# A nanobody at the surface of a winged helix regulator

The surface in front of us belongs to a winged helix family transcriptional regulator from Paenibacillus protaetiae. It is made of helices and adjoining loops, with aromatic and aliphatic side chains bordered by charged ones. Every structure and outcome here comes from a model's prediction, and nothing is measured at the bench.

The target sequence: MTLSIPERRMWKDKDEIILTPTEWTLVRLLMEREGLGVSRDEILSEVWGRFYVGDLKVVDVNIRRIRQKIEDNPSDPQIIETVWGYGYRWKRSAP

The starting nanobody: EVQLVESGGGVVQPGGSLRLSCVASRITDSESIHAWYRQTPGNQRDWLATIDYDGTTHYADSVKGRFTVSRDNAKNTVYLQMNSLRPEDTALYYCRDLIDGYWGQGTLVTVSS

Backbone model:
């Protein structure tokens, strides 16, 4: 996985992964916290705004869509892990 | 890509009213949620109001009772009715698609005597 932060672009090897603005912000947030779980509430506040009061489904829908774009098998994710009862985590890369 | 175009901004006196419009290229998805934000120089965009596909609305405390979000699906348009405007409401107002996160270009509202 390769990111260009100034361009807001992402690649898997040579293939560009087209992300929506929300998907990009979410990927960046999780990667910045690589290896650490990020709660649904923290994701909501960071991506949709500190005072946002709305449906939490915006988080889960976007995670599902990102997994469909970047995981080899979205049903068995190896990049974005679910932290059950809490939120999501960008899995730390093996050396 | 969803296109969003805001309009209706302008200069208004304190206590006045404005209605902002946001024309979207598509409002047909059962997951469609639209929101209004505003931004002052040097600050983050602040969430103001949301309307989802079934018409459920939510408001930030700072605008509750003064602002009303609504939608006309036949025109693919989301509105923000702003009443009892104050100088602190002066900002660039943005429409946003909350699922995909696309923004409009913004429309400027200035509340000044």
């Amino acid at each position: 996985m390769t990111l260009s932060i100034p361009e807001r672009r992402m690649w898997k090897d040579k293939d560009e992964i087209i992300l929506t603005p929300t998907e990009w912000t979410l990927v960046r947030l999780l990667m910045e916290r690589e290896g650490l779980g990020v709660s649904r509430d923290e994701i909501l506040s960071e991506v949709w705004g500190r005072f946002y009061v709305g449906d939490l489904k915006v988080v889960d829908v976007n995670i599902r869509r990102i997994r469909q774009k970047i995981e080899d098998n979205p049903s068995d994710p190896q990049i974005i892990e679910t932290v059950w009862g809490y939120g999501y985590r960008w899995k730390r890369s093996a050396p | 890509e969803v296109q969003l175009v805001e309009s209706g901004g302008g200069v208004v006196q304190p206590g006045g009213s404005l209605r902002l419009s946001c024309v979207a290229s598509r409002i047909t998805d059962s997951e469609s949620i639209h929101a209004w934000y505003r931004q002052t120089p040097g600050n983050q965009r602040d969430w103001l109001a949301t309307i989802d596909y079934d018409g459920t609305t939510h408001y930030a405390d700072s605008v509750k009772g003064r602002f009303t979000v609504s939608r006309d699906n036949a025109k693919n348009t989301v509105y923000l009715q702003m009443n009892s405007l104050r100088p602190e409401d002066t900002a660039l107002y943005y429409c946003r698609d909350l699922i995909d996160g696309y923004w409009g270009q913004g429309t400027l509202v200035t509340v000044s005597s």

Numbering runs sequentially along each chain, with no antibody scheme. Every change is in the binder, and each variant is compared with the parent sequence, the best design so far.

## CDR1 and CDR3 against the helices

We begin with p.Ile33Pro, in CDR1, where isoleucine just brushes target Lys57 and Val58. Binding is expected to stay level with the parent sequence. Proline rests on target Val58 and binder Thr50 hydrogen-bonds to the target Val53 backbone, but binder Glu31 loses its salt bridges. Perhaps these effects cancel.

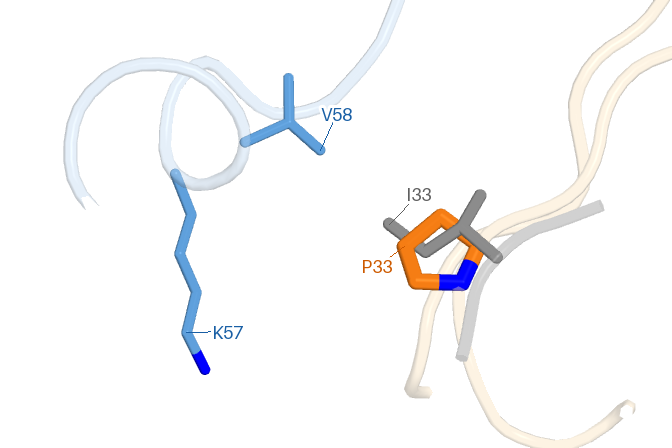
Here is p.Ile33Pro beside target Lys57 and Val58, with the old side chain gray, the new one orange and target residues blue. Dashes in these pictures mark polar contacts in a single prediction; some don't hold up in repeat predictions, and the text doesn't count them.

Next come p.Ile99Tyr and p.Asp100Thr, in CDR3. Ile99 lies against target Val58 and Val61, while Asp100 hydrogen-bonds to target Thr20 and Thr22 and pairs with Arg65. Relative to the parent sequence, this variant is predicted to bind worse. The model cannot place it reliably; added bulk, lost charge or both could be responsible.

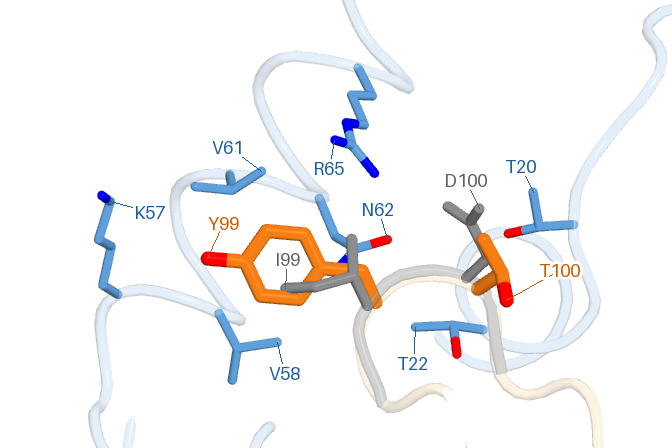
Changes p.Ile99Tyr and p.Asp100Thr, with target Thr22, Val58, Val61 and Arg65.

Now take p.Ile33Tyr with p.Gly101Ser. Ile33 has its light contacts, and the Gly101 backbone hydrogen-bonds to target Thr22. The prediction is a far poorer binder. No dependable arrangement emerges. CDR3 may need glycine's flexibility, though the pair cannot establish that.

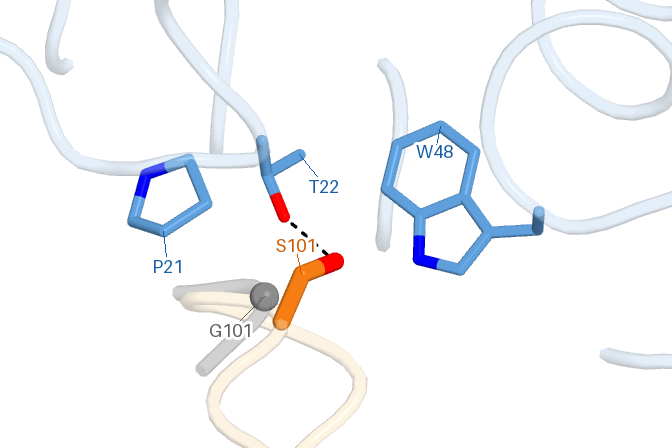
Change p.Gly101Ser, with target Pro21, Thr22 and Trp48.

We try p.Thr28Val and p.Leu98Ile. Thr28 makes no lasting contact, while Leu98 nestles against target Trp48 and Tyr52. Binding holds steady, per the model. Val28 stays uninvolved and Ile98 keeps leucine's contacts, plausibly because its size and hydrophobicity match.

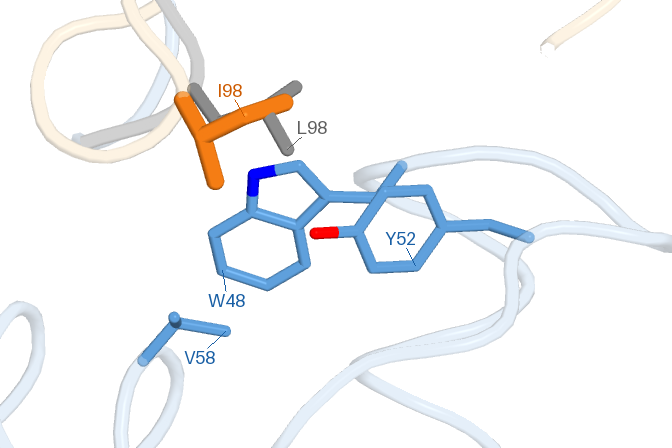
Change p.Leu98Ile, with target Trp48, Tyr52 and Val58.

Consider p.Leu98Arg and p.Tyr102Arg, replacing that leucine and the tyrosine lying on target Pro21. With these applied, predicted binding is greatly reduced. The docking becomes uncertain, perhaps because charges now face nonpolar surfaces.

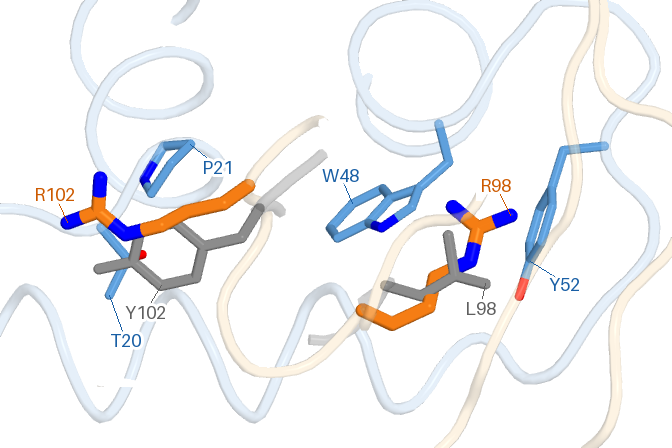
Changes p.Leu98Arg and p.Tyr102Arg laid onto the parent's pose, with target Pro21, Trp48 and Tyr52.

With p.Gly101Asp and p.Tyr102Trp, we alter the neighbors that meet target Thr22 and Pro21. The model ranks this binder far below the parent sequence and finds no convincing placement. Both side chains grow, so crowding is possible.

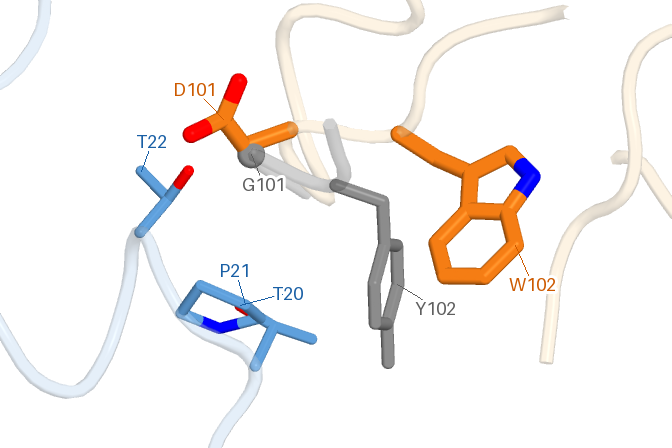
Changes p.Gly101Asp and p.Tyr102Trp, with target Thr20, Pro21 and Thr22.

Back in CDR1, p.Ile33Met replaces the isoleucine grazing target Lys57 and Val58. Binding is expected to remain level. Methionine reaches target Val58, but contacts with target Phe51 and Thr20 slip elsewhere, possibly offsetting that gain.

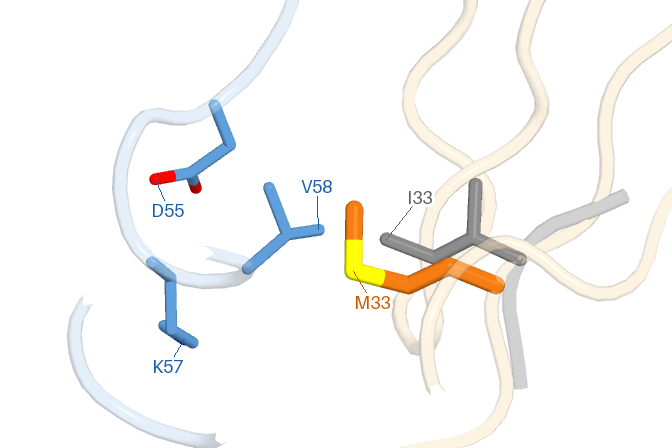
Change p.Ile33Met, with target Asp55, Lys57 and Val58.

Now p.Glu31Tyr joins p.Leu98Phe. Glu31 touches target Val61 and forms salt bridges with Arg64 and Arg65; Leu98 meets the target's aromatic pair. This variant is predicted to bind worse. Its position is unresolved, and either the missing charge or an oversized ring could be the cause.

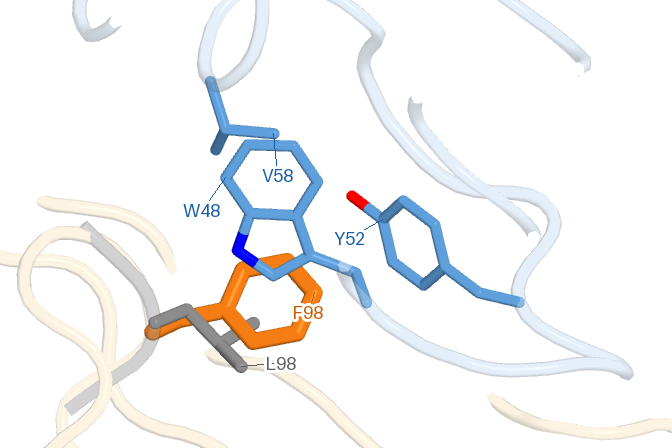
Change p.Leu98Phe, with target Trp48, Tyr52 and Val58.

Take p.Ser30Asp with p.Ile33Tyr. Ser30 has no regular partner, and Ile33 only skims the target. The prediction is a better binder, so both changes enter the parent sequence. Asp30 makes no persistent contact, while Tyr33 lies against target Asp55 and Val58 and hydrogen-bonds to Asp55. That makes tyrosine the likelier contributor, though it is not isolated. It also points to Ser101 as the trouble in the earlier tyrosine variant.

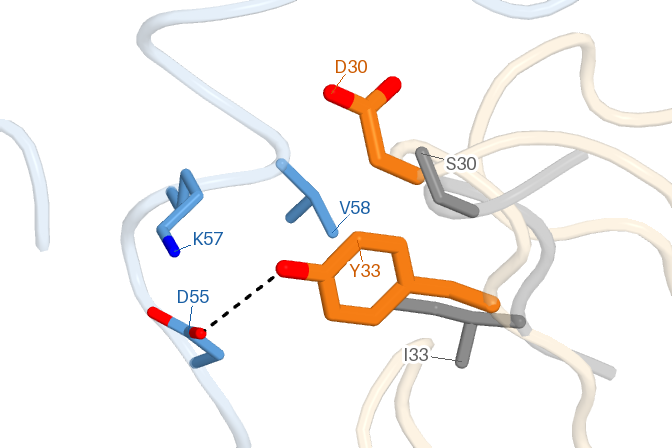
Changes p.Ser30Asp and p.Ile33Tyr, with target Asp55, Lys57 and Val58.

## CDR3, from the valine patch to the threonines

We try p.Ile99Ser alone. Isoleucine covers target Val58 and Val61, and its backbone hydrogen-bonds to Thr22 and Asn62. Binding drops sharply, per the model, which settles on no clear complex. Small, polar serine presumably cannot cover the valines.

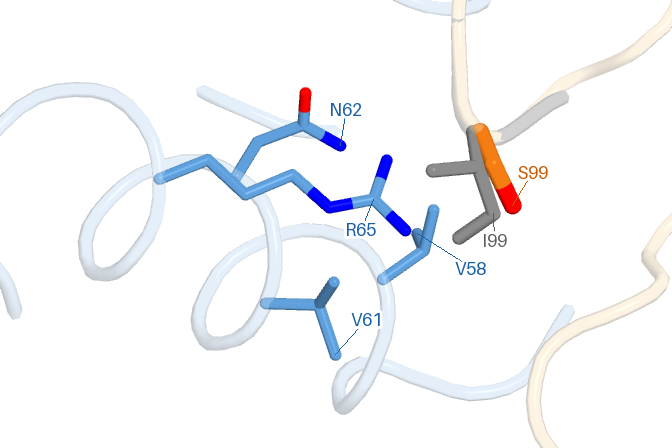
Change p.Ile99Ser, with target Val58, Val61, Asn62 and Arg65.

At that same valine-facing isoleucine, we have p.Ile99Leu. With it applied, predicted binding is maintained. Leucine preserves the contacts, and the binder's Leu98 backbone adds a hydrogen bond to target Thr22. Aliphatic volume seems to matter more than exact branching.

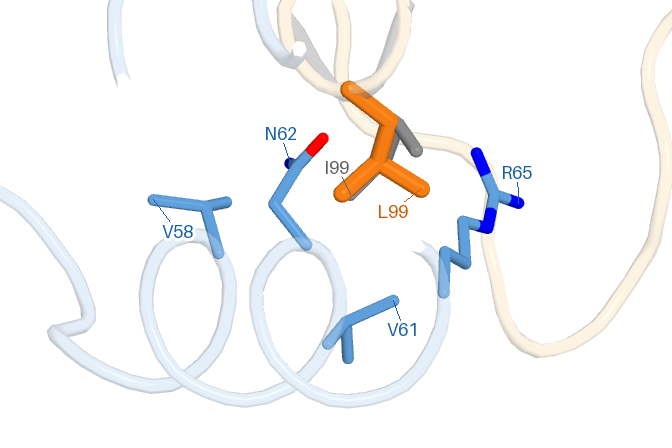
Change p.Ile99Leu, with target Val58, Val61, Asn62 and Arg65.

Next are p.Asp100Tyr and p.Tyr102Arg. Asp100 engages target Thr20, Thr22 and Arg65, while Tyr102 covers Pro21. The model ranks this binder below the parent sequence. Tyr100 still touches target Thr20 but loses the hydrogen bonds and salt bridge, Arg102 hardly reaches Pro21, and binder Tyr33 leaves target Asp55. These losses probably add up.

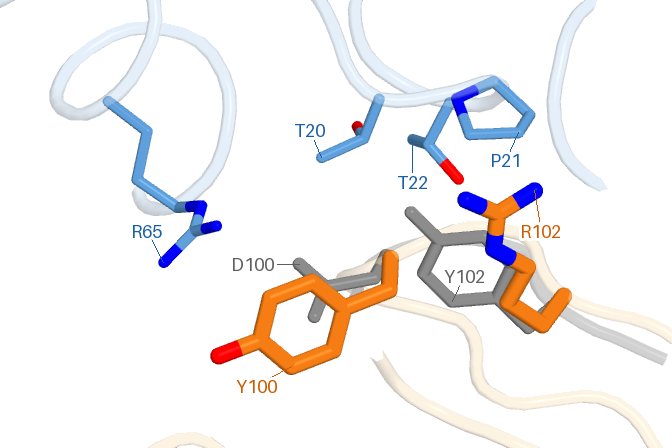
Changes p.Asp100Tyr and p.Tyr102Arg, with target Thr20, Pro21, Thr22 and Arg65.

Then come p.Leu98Met and p.Gly101Met, at the leucine on target Trp48 and Tyr52 and the glycine bonded to Thr22. Binding is expected to decrease. The nanobody shifts: Met98 stays with target Tyr52, while Met101 takes over Trp48 and gives up Thr22. A side chain at 101 may push the loop out of place.

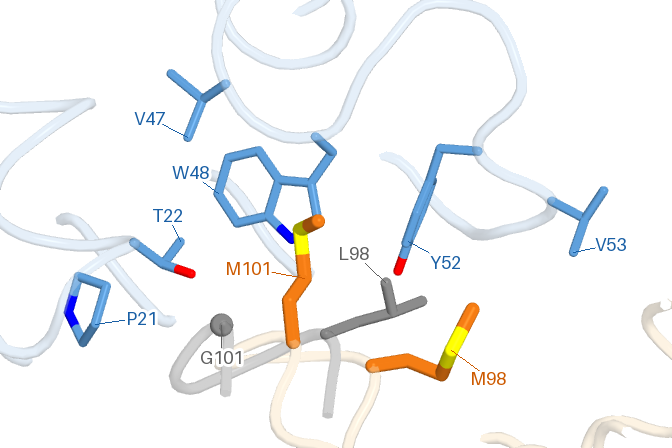
Changes p.Leu98Met and p.Gly101Met, with target Thr22, Trp48 and Tyr52.

## Around the target's Phe51 to Asp55 loop

Change p.His34Thr concerns a CDR1 residue with no consistent target contact. This variant is predicted to bind better, and it becomes the parent sequence. Threonine makes no such contact either, although framework Asp46 now meets target Phe51. The effect may be indirect; the contacts do not really explain it.

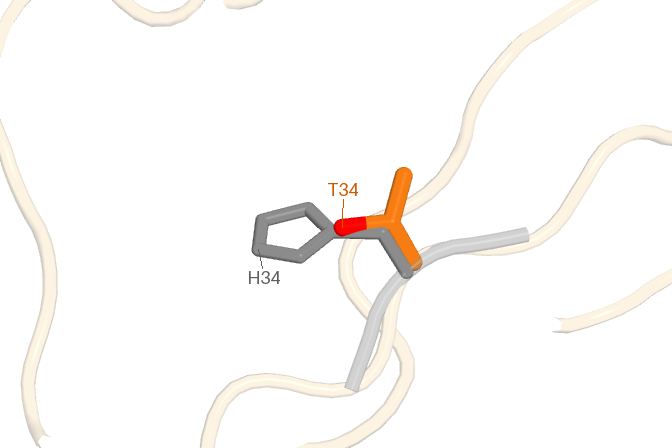
Change p.His34Thr, with no target residue close enough to draw.

Now take p.Glu31Ile and p.Asp52Tyr. Glu31 pairs with target Arg64, while Asp52, in CDR2, sits near the like charge of target Asp55. The prediction is a far poorer binder, without a trustworthy pose. Losing the salt bridge or adding a ring may outweigh any relief from repulsion.

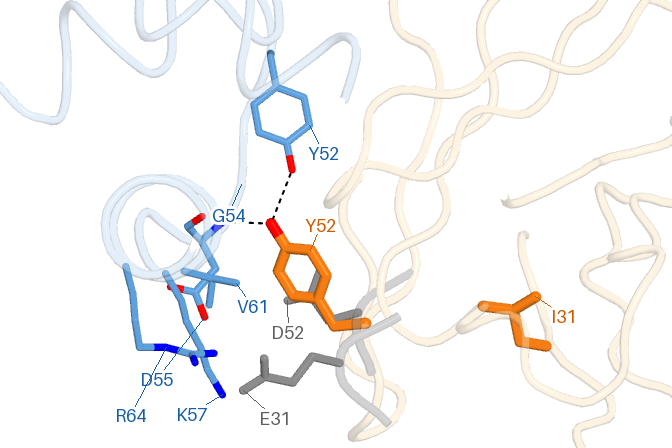
Changes p.Glu31Ile and p.Asp52Tyr, with target Asp55, Val61 and Arg64.

We try p.Tyr59Trp and p.Arg96Met. Tyr59 grazes target Val53, and Arg96 hydrogen-bonds to the backbone of target Val47. Binding falls steeply, per the model. Neither replacement holds a contact, and the framework lets go of target Phe51. Methionine cannot supply arginine's hydrogen bond, which may be part of the reason.

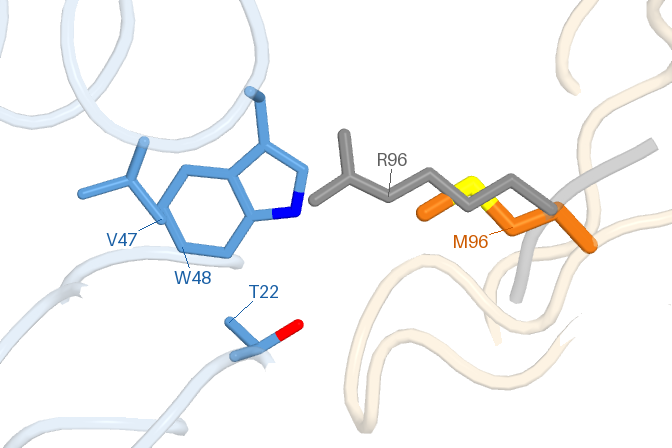
Change p.Arg96Met, with target Thr22, Val47 and Trp48.

Consider p.Tyr33Arg and p.Asp52Arg. Tyr33 bonds to target Asp55 and touches Val58, while Asp52 faces that same acid. With these applied, predicted binding is maintained. Both arginines form salt bridges with target Asp55, but contacts with Val58, Phe51 and Thr20 are lost, apparently an even trade.

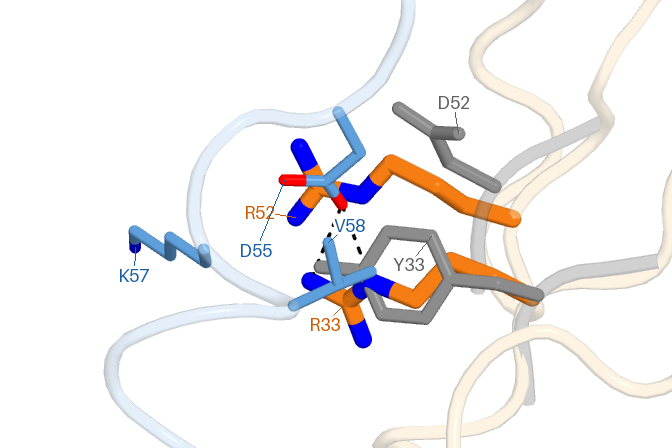
Changes p.Tyr33Arg and p.Asp52Arg, with target Asp55, Lys57 and Val58.

## The charged edges and the CDR3 backbone

Next, p.Asp52Asn accompanies p.Asp100Glu. Asp52 neighbors target Asp55, and Asp100 holds target Thr20, Thr22 and Arg65. The model ranks this binder above the parent sequence, and both changes are carried forward. Asn52 hydrogen-bonds to target Asp55, while Tyr33 gives up that bond. Glu100 keeps aspartate's contacts, and binder Leu98 and Ile99 gain target Val58 and Arg65 respectively. Relieved repulsion and a better seated CDR3 may both contribute.

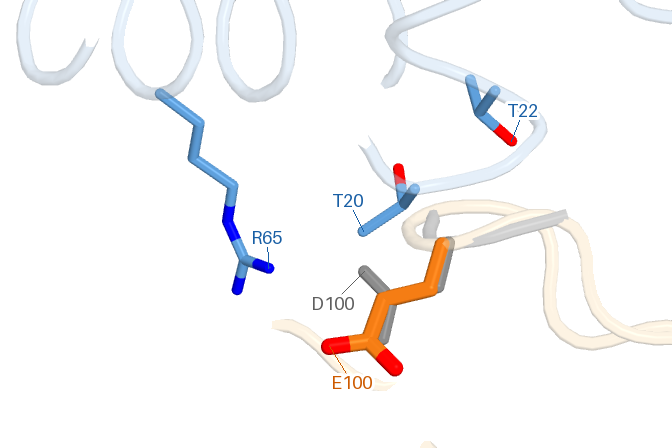
Change p.Asp100Glu, with target Thr20, Thr22 and Arg65.

Now p.Ile99Val joins p.Gly101Gln. Ile99 touches target Val58, Val61 and Arg65, and both residues bond to Thr22 through their backbones. Binding is expected to decrease greatly. The nanobody moves, and Val99 loses target Val58, Arg65 and Thr22. Gln101 reaches target Thr22, Val47 and Trp48, but framework contacts fall away. The shorter residue, the longer one or both may unseat the loop.

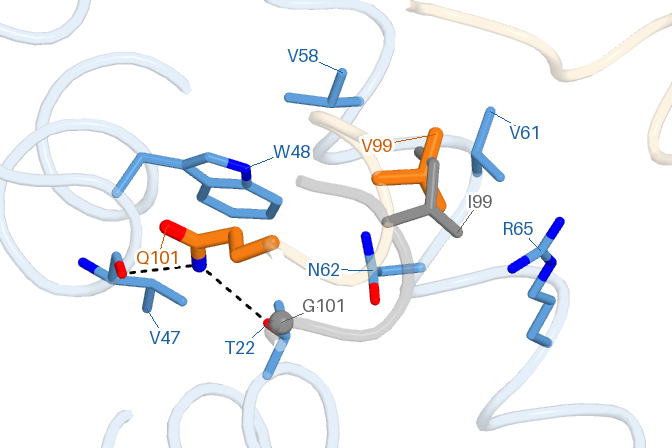
Changes p.Ile99Val and p.Gly101Gln, with target Thr22, Trp48, Val58 and Val61.

## What this surface asks for

The best design carries p.Ser30Asp, p.Ile33Tyr, p.His34Thr, p.Asp52Asn and p.Asp100Glu. It is predicted to bind far better than the start, with a confidently modelled interface.

Its sequence: EVQLVESGGGVVQPGGSLRLSCVASRITDDESYTAWYRQTPGNQRDWLATINYDGTTHYADSVKGRFTVSRDNAKNTVYLQMNSLRPEDTALYYCRDLIEGYWGQGTLVTVSS

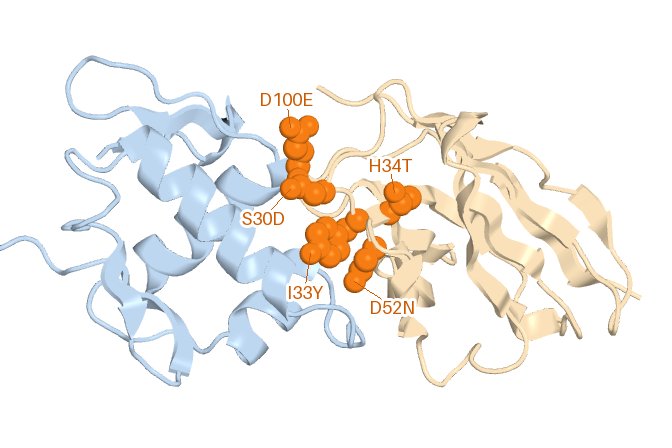
The whole final complex, with the target pale blue, the binder pale orange and side chains that differ from the start as orange spheres.

The predictions favor a CDR3 with leucine or isoleucine at 98 against target Trp48 and Tyr52, and either of them at 99 on target Val58 and Val61. They favor an acid at 100 for target Arg65, glycine at 101 beside Thr22, and tyrosine at 102 on Pro21.

Around that core, they favor keeping binder Glu31 for the target's arginines, Arg96 for its backbone, and framework Tyr37 and Trp47 for its aromatic stretch. Near target Asp55, they lean toward tyrosine at 33, a fairly tolerant position, and neutral asparagine at 52. Threonine is preferred at 34, for unclear reasons.

They disfavor a small polar residue at 99, any tested side chain at 101, bulk or charge on CDR3's nonpolar contacts, and removing the acids at 31 and 100. Only the first of those warnings rests on an isolated change; the rest are inferred from pairs.